# Shaping a minibinder against a stress-response A/B barrel protein

The target is a stress-response A/B barrel domain-containing protein from a Gammaproteobacteria bacterium.

Target sequence: MHNSINLYLRNIMKTLNKYIAILIIIGFVTPSGYAEEFVNEKPVYHVVLIWLKTYRNEMRVNKIINASKELKNIPGVLEVSTGKVLRSSRVIVDDTFDVSIIIKFASKEYLKDYLVHPIHIKIANEVIKPLANKITVYDTIIQE

Its site consists mainly of two loop segments, K53 to R56 and R87 to T96, bordered by strand residues W51, L52, N133 and K134. It offers an aromatic ring, charges of both signs and exposed backbone.

The starting binder has 69 residues: METAFEEEMRLALASGHSPEEMEEVRQLIERAGVKDPDTLRHLVRGYRKGGISLETLREMEAEQKAREQ

A model of the two together, with the target as the first chain:
């Protein structure tokens, strides 16, 4: 069972690598910048910080954390990490949000697909928005 | 010397919140019965940064007044 799934994924990766290798070979007579651009998919971190309508409401925080577990089932989601705020007296720290959702995507194209995915839309509209006073989102493209 | 609460009040004034606005915030927090120094700091920072609204502070005050009944 596990070997069958790994063979399937390995075959997909071999096909993608074959096309990447062909492009690199053809691009050998072209600037090396083209080859780097074609083969370089960079992960994205999608960082969501949520302020609740009620002050320090642990039940509402847990509701968002539990609902967010389904987001891992969306294609291109590599990891979903949720957290409760860590308080800090340091002035530079904004510790005033209640809950975080941090999602690692395989690429910015997968983030785009995620934003319109029915699972995401349901959770955003039915769980998060009704509880949230404020939401801030930071998207970053991971560099080596 | 300066408490973390006083520091956040000073930073709010420096960032453009008015003295009248911040006095209302201080009074709401006081009337909400908040005594814990970390919670005092946290509420002012939340207001200064826009994450905690006057409506939230007024609800905390109302909850405290209900408990005093």
């Amino acid at each position: 069972m596990h070997n069958s799934i790994n063979l399937y994924l390995r075959n997909i990766m071999k096909t993608l690598n074959k096309y990447i290798a062909i492009l690199i070979i053809i691009g050998f007579v072209t600037p090396s910048g083209y080859a780097e651009e074609f083969v370089n998919e960079k992960p994205v971190y999608h960082v969501v910080l949520i302020w609740l309508k009620t002050y320090r409401n642990e039940m509402r925080v847990n509701k968002i954390i539990n609902a967010s577990k389904e987001l891992k089932n969306i294609p291109g989601v590599l990891e979903v990490s949720t957290g409760k705020v860590l308080r800090s007296s340091r002035v530079i720290v904004d510790d005033t949000f209640d809950v975080s959702i941090i999602i690692k995507f395989a690429s910015k194209e997968y983030l785009k697909d995620y934003l319109v995915h029915p699972i995401h839309i349901k959770i955003a509209n039915e769980v998060i928005k009704p509880l949230a006073n404020k939401i801030t989102v930071y998207d970053t493209i991971i560099q080596e | 010397m300066e408490t973390a609460f006083e520091e956040e009040m000073r930073l709010a004034l420096a960032s453009g919140h008015s003295p009248e606005e911040m006095e209302e915030v201080r009074q709401l927090i006081e009337r909400a019965g908040v005594k814990d120094p970390d919670t005092l700091r946290h509420l002012v920072r939340g207001y200064r940064k826009g994450g905690i609204s006057l409506e939230t502070l007024r609800e905390m005050e109302a909850e405290q007044k209900a408990r005093e009944q």

Every structure and outcome here is a computed prediction, with no measurement behind it. Each candidate carries substitutions made on the template, meaning the best design so far.

## D38→L

In binder helix 3, D38 forms a salt bridge with target R87. The predicted binding outcome for D38→L, compared with the template, is a large loss. No reliable bound arrangement emerges. Leucine cannot pair with a charge, which may matter in this template's particular setting.

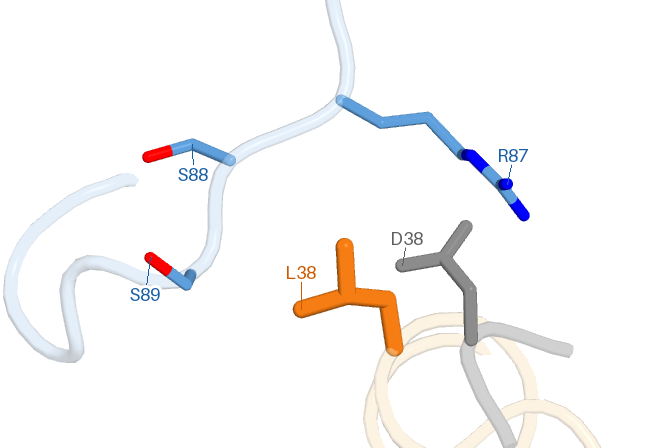
D38→L near target R87, S88 and S89, with the old side chain gray, the new one orange and target residues blue. In every panel, a dashed line is a polar contact in that particular model; some don't hold up in repeat predictions, and the text doesn't count them.

## R41→N, R45→F and M60→H

Binder R41 and R45 pair with target D95 and hydrogen-bond to the neighboring loop backbone, while binder M60 rests on target Y55. In the model, these substitutions appear highly detrimental to binding. The complex is left uncertain. Removing the arginines plausibly releases the loop, though no substitution is tested alone.

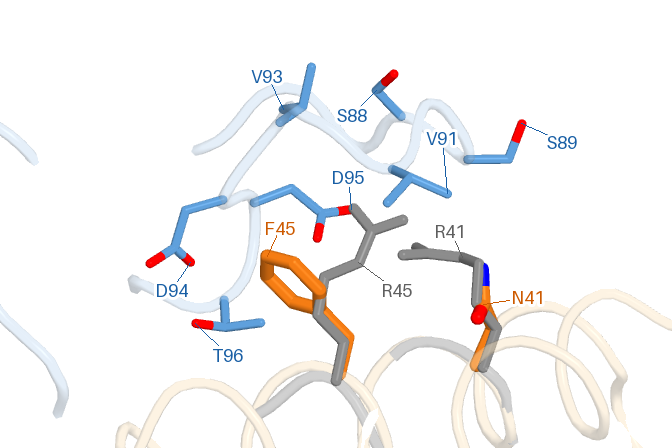
R45→F and R41→N, overlaid on the earlier pose, near target S88, S89, V93 and D95.

## E7→P, D38→I and I52→V

Binder E7 touches target V91, D38 pairs with target R87, and I52 lies against target Y55. If these substitutions go ahead, the template is expected to be by far the better binder. The candidate finds no convincing placement. Proline may disturb helix 1, but the lost charge or shorter valine could also contribute.

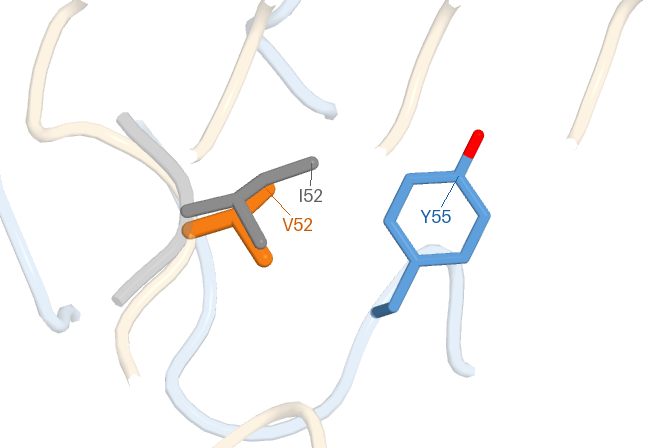
I52→V beside target Y55.

## T39→D

Consider T39→D, at a helix 3 position that leans on target Y55. It is predicted to help binding. The aspartate forms salt bridges with target R56 and R87, suggesting that an acid suits this positive patch better than a neutral threonine. This candidate becomes the template.

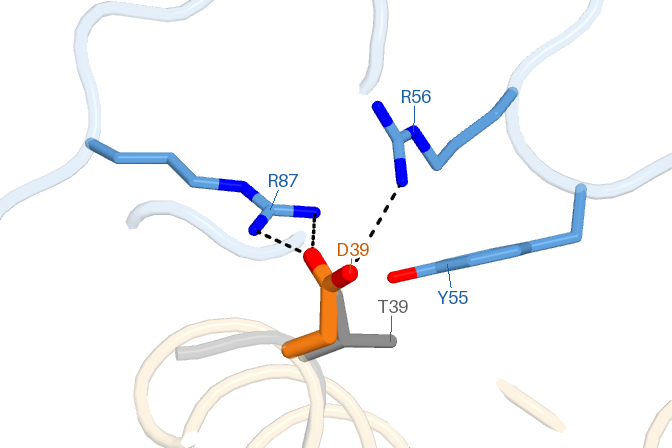
T39→D with target Y55, R56 and R87.

## H42→S and K49→R

Binder H42 nestles among target Y55, R87, D95 and T96, hydrogen-bonding to all but T96. Binder K49 touches target D94 and bonds through its backbone to target K134. With both substitutions applied, predicted binding is reduced.

R49 gains a salt bridge to target D94 but loses the backbone bond, and S42 only grazes the target. Binder D36 picks up target R87, while D39 trades target R56 for Y55. The new contacts perhaps fail to repay those lost.

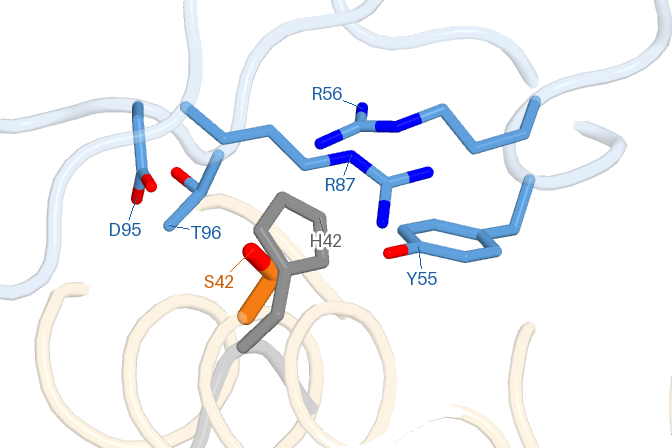
H42→S among target Y55, R56, R87, D95 and T96.

## S53→T

Binder S53 sits in a loop without lasting target contact. Against the template, the computed outcome for S53→T is a wash. Threonine merely brushes target N133, so its extra methyl group probably adds little. It is not kept.

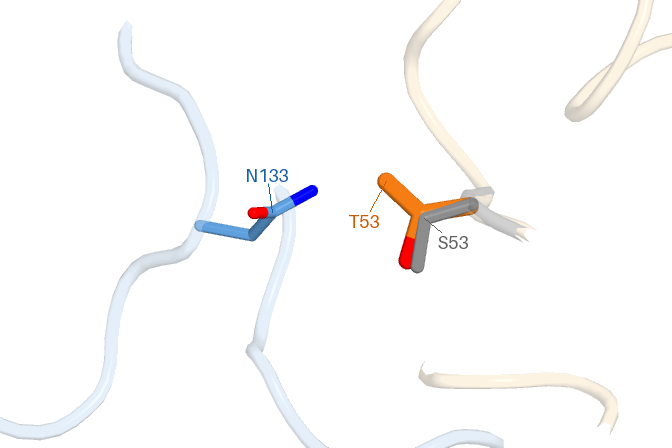
S53→T beside target N133.

## D39→K, G46→R and G50→L

Binder D39 pairs with target R56 and R87. Of the glycines, G46 skims target T96, and G50 skims target N133 and K134. The combination appears very damaging to modelled binding, and no dependable complex results. Lysine may repel the arginines, and the bulky glycine replacements may lack room.

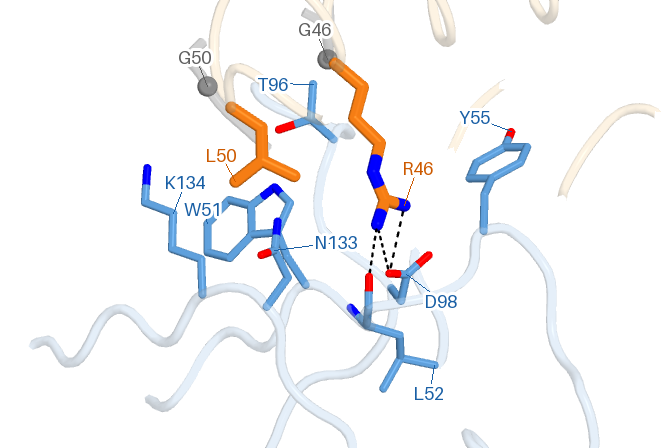
G46→R and G50→L near target W51, Y55, T96, N133 and K134.

## E7→D, L11→H and G51→S

Binder E7 and L11, in helix 1, rest on target V91, and the backbone of G51 hydrogen-bonds to target N133. If all three change, the template is predicted to remain much the stronger binder. The candidate's placement is unclear. Serine could strain a loop shaped around glycine, or histidine could suit the nonpolar valine poorly.

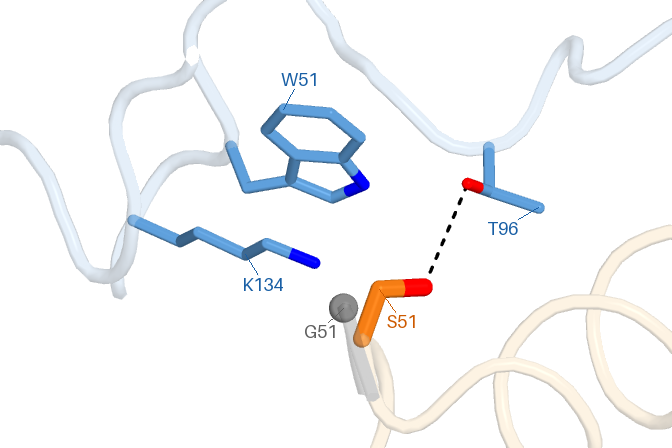
G51→S near target W51, T96 and K134.

## H42→E, G46→R and G51→A

Take these substitutions together: binder H42 lies between the target's loops, G46 near target T96, and G51 at target N133. They are predicted to hurt binding badly.

E42 pairs with target R87, R46 pairs with target D98, and A51 meets target T96. However, the binder shifts, so helix 1 leaves target V91 and D38 loses its salt bridge. Attractive new pairs apparently do not make up for the displaced interface.

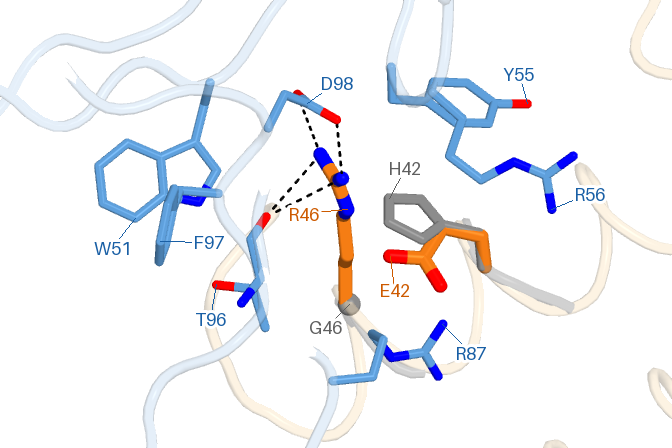
H42→E and G46→R, with the old binder overlaid on the new pose, near target Y55, R56, R87, T96 and D98.

## D38→L and S53→T

Binder D38 still pairs with target R87, and S53 has no stable partner. With these substitutions applied, binding is expected to fall sharply. No trustworthy pose is found. Since S53→T alone is neutral, leucine is the likelier cause, even with D39 next door.

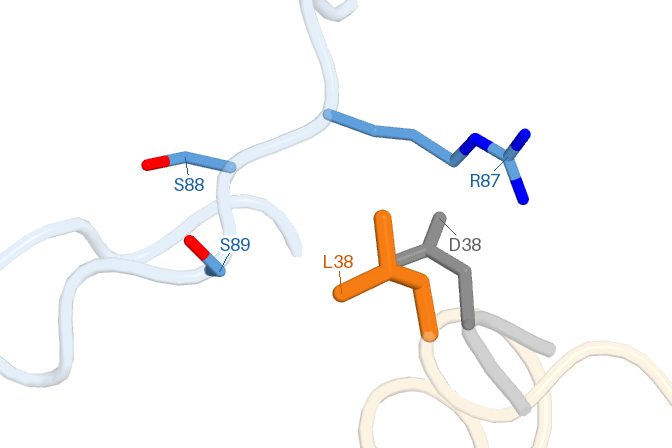
D38→L beside target R87, S88 and S89.

## D38→L and H42→S

Both binder residues engage target R87, and H42 also contacts target Y55, D95 and T96. Relative to the template, the predicted outcome is a gain.

L38 lies against target R87 and S89, and S42 hydrogen-bonds to target D95. Binder D36 now pairs with R87, D39 exchanges target R56 for Y55, and helix 1 releases target V91. Each substitution has so far appeared only in losing candidates, so their effects seem to depend on context. Perhaps the small serine lets the helix settle where leucine fits, while D36 supplies the missing charge. Both are carried forward.

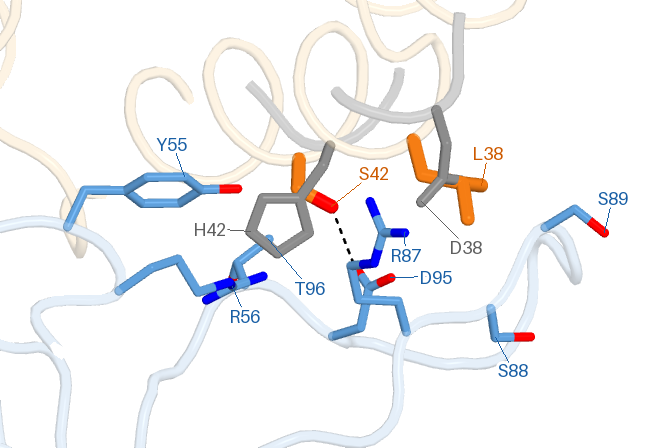
H42→S and D38→L with target Y55, R87, S89, D95 and T96.

## H17→F

Binder H17 occupies a loop with no persistent target contact. H17→F appears inconsequential for predicted binding. Phenylalanine finds no partner either, probably being too distant, and the template stays.

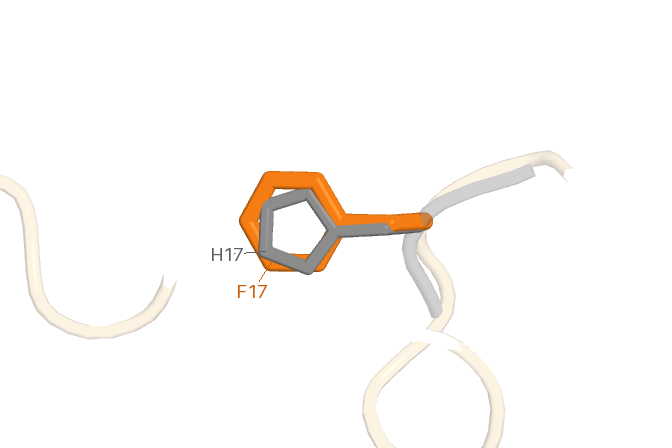
H17→F, with no target residue near enough to draw.

## I52→T and T56→Q

Binder I52 and T56 both press on target Y55. From helix 4, T56 also touches target K53 and hydrogen-bonds to its backbone. If this pair goes ahead, the template is expected to bind far better.

T52 only brushes target N133, while Q56 stays against K53 but bonds to the backbone of target L52. Neither retains its packing on Y55, a likely reason for the loss.

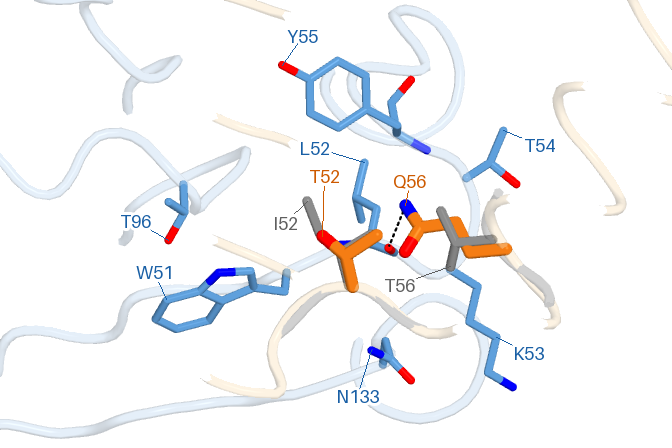
T56→Q and I52→T near target L52, K53, Y55 and N133.

## D36→Q

Let's talk about D36→Q, in a binder loop where the aspartate pairs with target R87. It hurts predicted binding. Glutamine scarcely reaches the arginine, and an added contact between binder L38 and target S88 does not compensate. This isolated substitution suggests that the salt bridge contributes.

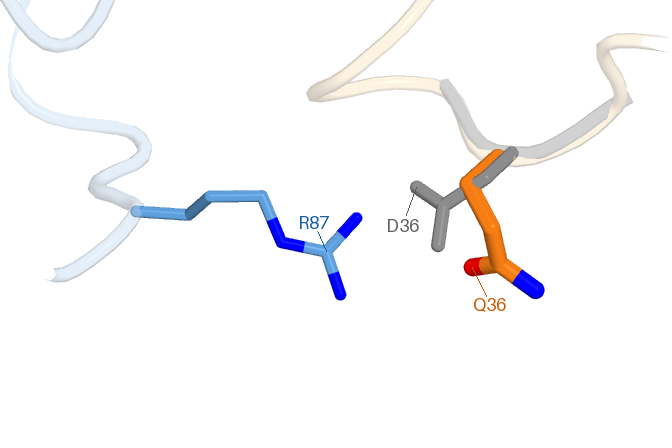
D36→Q beside target R87.

## I52→V and T56→W

Binder I52 and T56 share target Y55, and T56 also holds target K53. With both replaced, modelled binding is greatly reduced. The binder cannot be placed with confidence. Valine may cover the ring less well, while tryptophan lacks threonine's hydroxyl and may crowd the site.

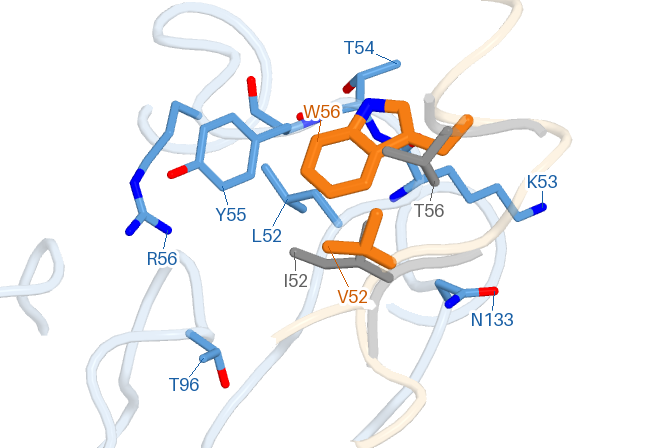
T56→W and I52→V, overlaid on the earlier pose, near target K53, T54 and Y55.

## R41→K

Binder R41 pairs with target D95 and hydrogen-bonds to the backbone of target R90. The predicted outcome for R41→K is about even with the template. Lysine keeps the salt bridge and bonds to the backbone of target S88 instead, so a long, positive side chain may suffice. The template retains arginine.

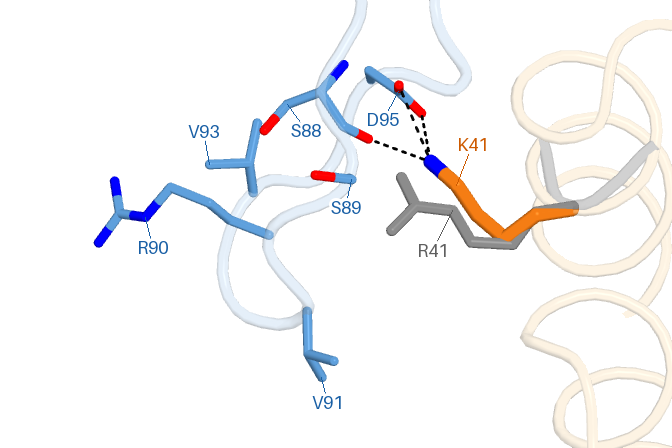
R41→K with target S88, R90 and D95.

## E7→R, H17→F and K49→R

Binder E7 and H17 have no regular target partners in this template, while the K49 backbone bonds to target K134. Together, the substitutions appear beneficial to computed binding.

R7 reaches target V91, and R49 adds a salt bridge to target D94, this time preserving the backbone bond. F17 remains out of contact and is neutral alone, so one or both arginines probably account for the gain. All three enter the template.

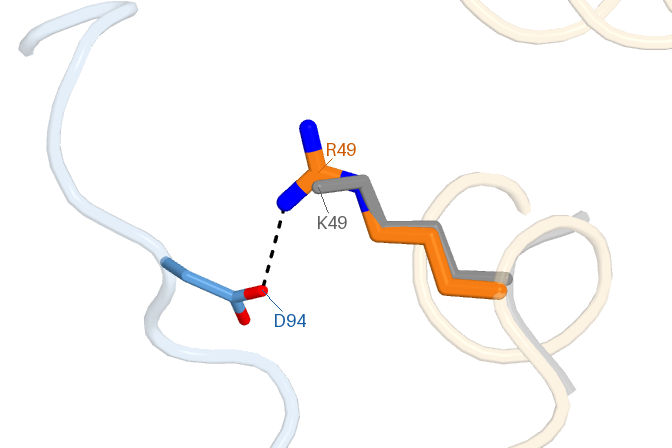
K49→R beside target D94.

## G46→N

Binder G46, in helix 3, lightly touches target T96. If G46→N goes ahead, the template is predicted to be the better binder by a wide margin. No credible complex emerges. The helix probably passes too close to the target to admit a sizable side chain, consistent with both losing candidates containing G46→R.

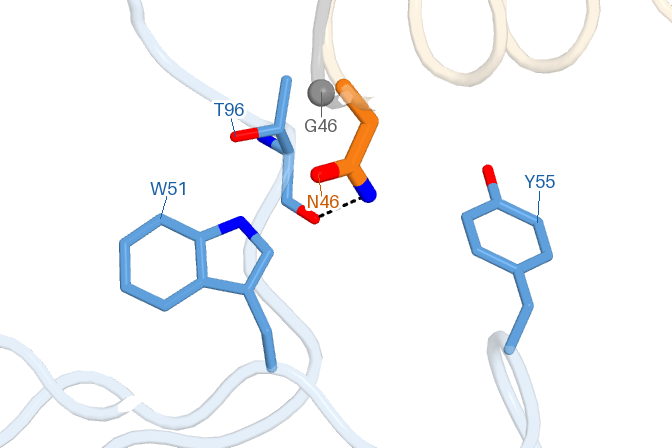
G46→N near target W51, Y55 and T96.

## L38→E and T56→V

Consider this pair: binder L38 rests on target R87 and S89, and T56 engages target K53 and Y55. The substitutions are predicted to hurt binding severely.

E38 forms a salt bridge with R87 but leaves S89. V56 touches target K53 and N133, yet loses Y55 and the hydrogen bond to the K53 backbone. Binder R41 and R45 also rearrange their hold on the target loop. The missing hydroxyl is a plausible cause, although its effect cannot be separated from the glutamate's.

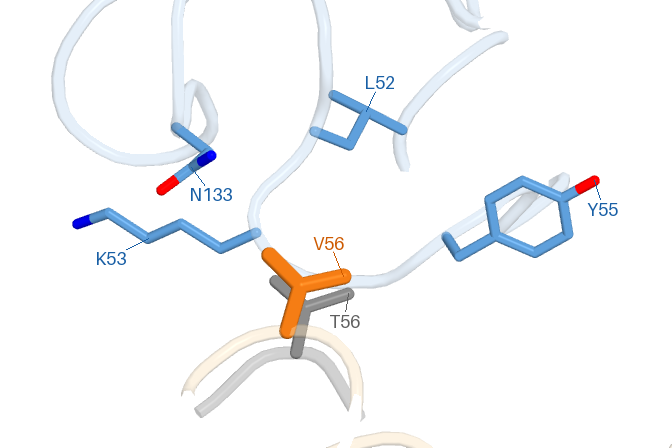
T56→V with target L52, K53, Y55 and N133.

## The resulting design and what the target favors

The best design carries E7→R, H17→F, D38→L, T39→D, H42→S and K49→R. It is predicted to bind far better than the start, with a confidently modelled interface.

Final sequence: METAFEREMRLALASGFSPEEMEEVRQLIERAGVKDPLDLRSLVRGYRRGGISLETLREMEAEQKAREQ

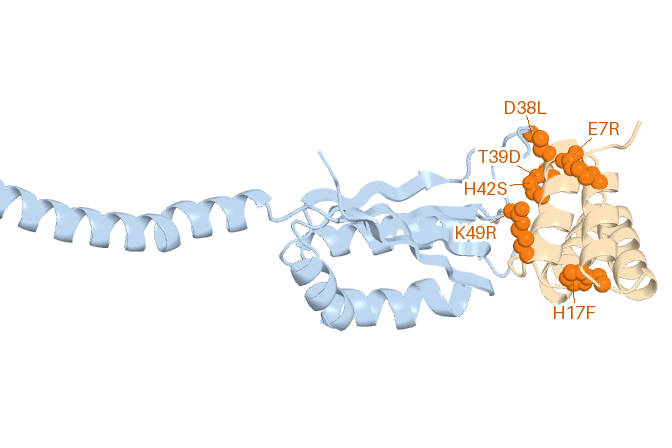
The final complex, with the target pale blue, the binder pale orange and side chains that differ from the start as orange spheres.

The predictions favor a binder that matches the target's charges along and just before helix 3. Acids at binder positions 36 and 39 face target R87, arginine or lysine at 41 meets target D95, and arginine at 49 meets target D94. Binder R41 and R45 also hydrogen-bond to the target's loop backbone, and R7 rests on target V91. Leucine at 38 is favored only in company with the small, polar serine at 42.

Around target Y55, the predictions favor nonpolar cover from binder L43, I52 and M60, together with T56, which both touches the ring and bonds to the backbone of target K53. They argue against enlarging binder G46 or neutralizing D36. On the less direct evidence of combined substitutions, they also discourage a positive charge at 39, removing the charges at 41 and 45, replacing glycines 50 and 51, or disturbing I52 and T56.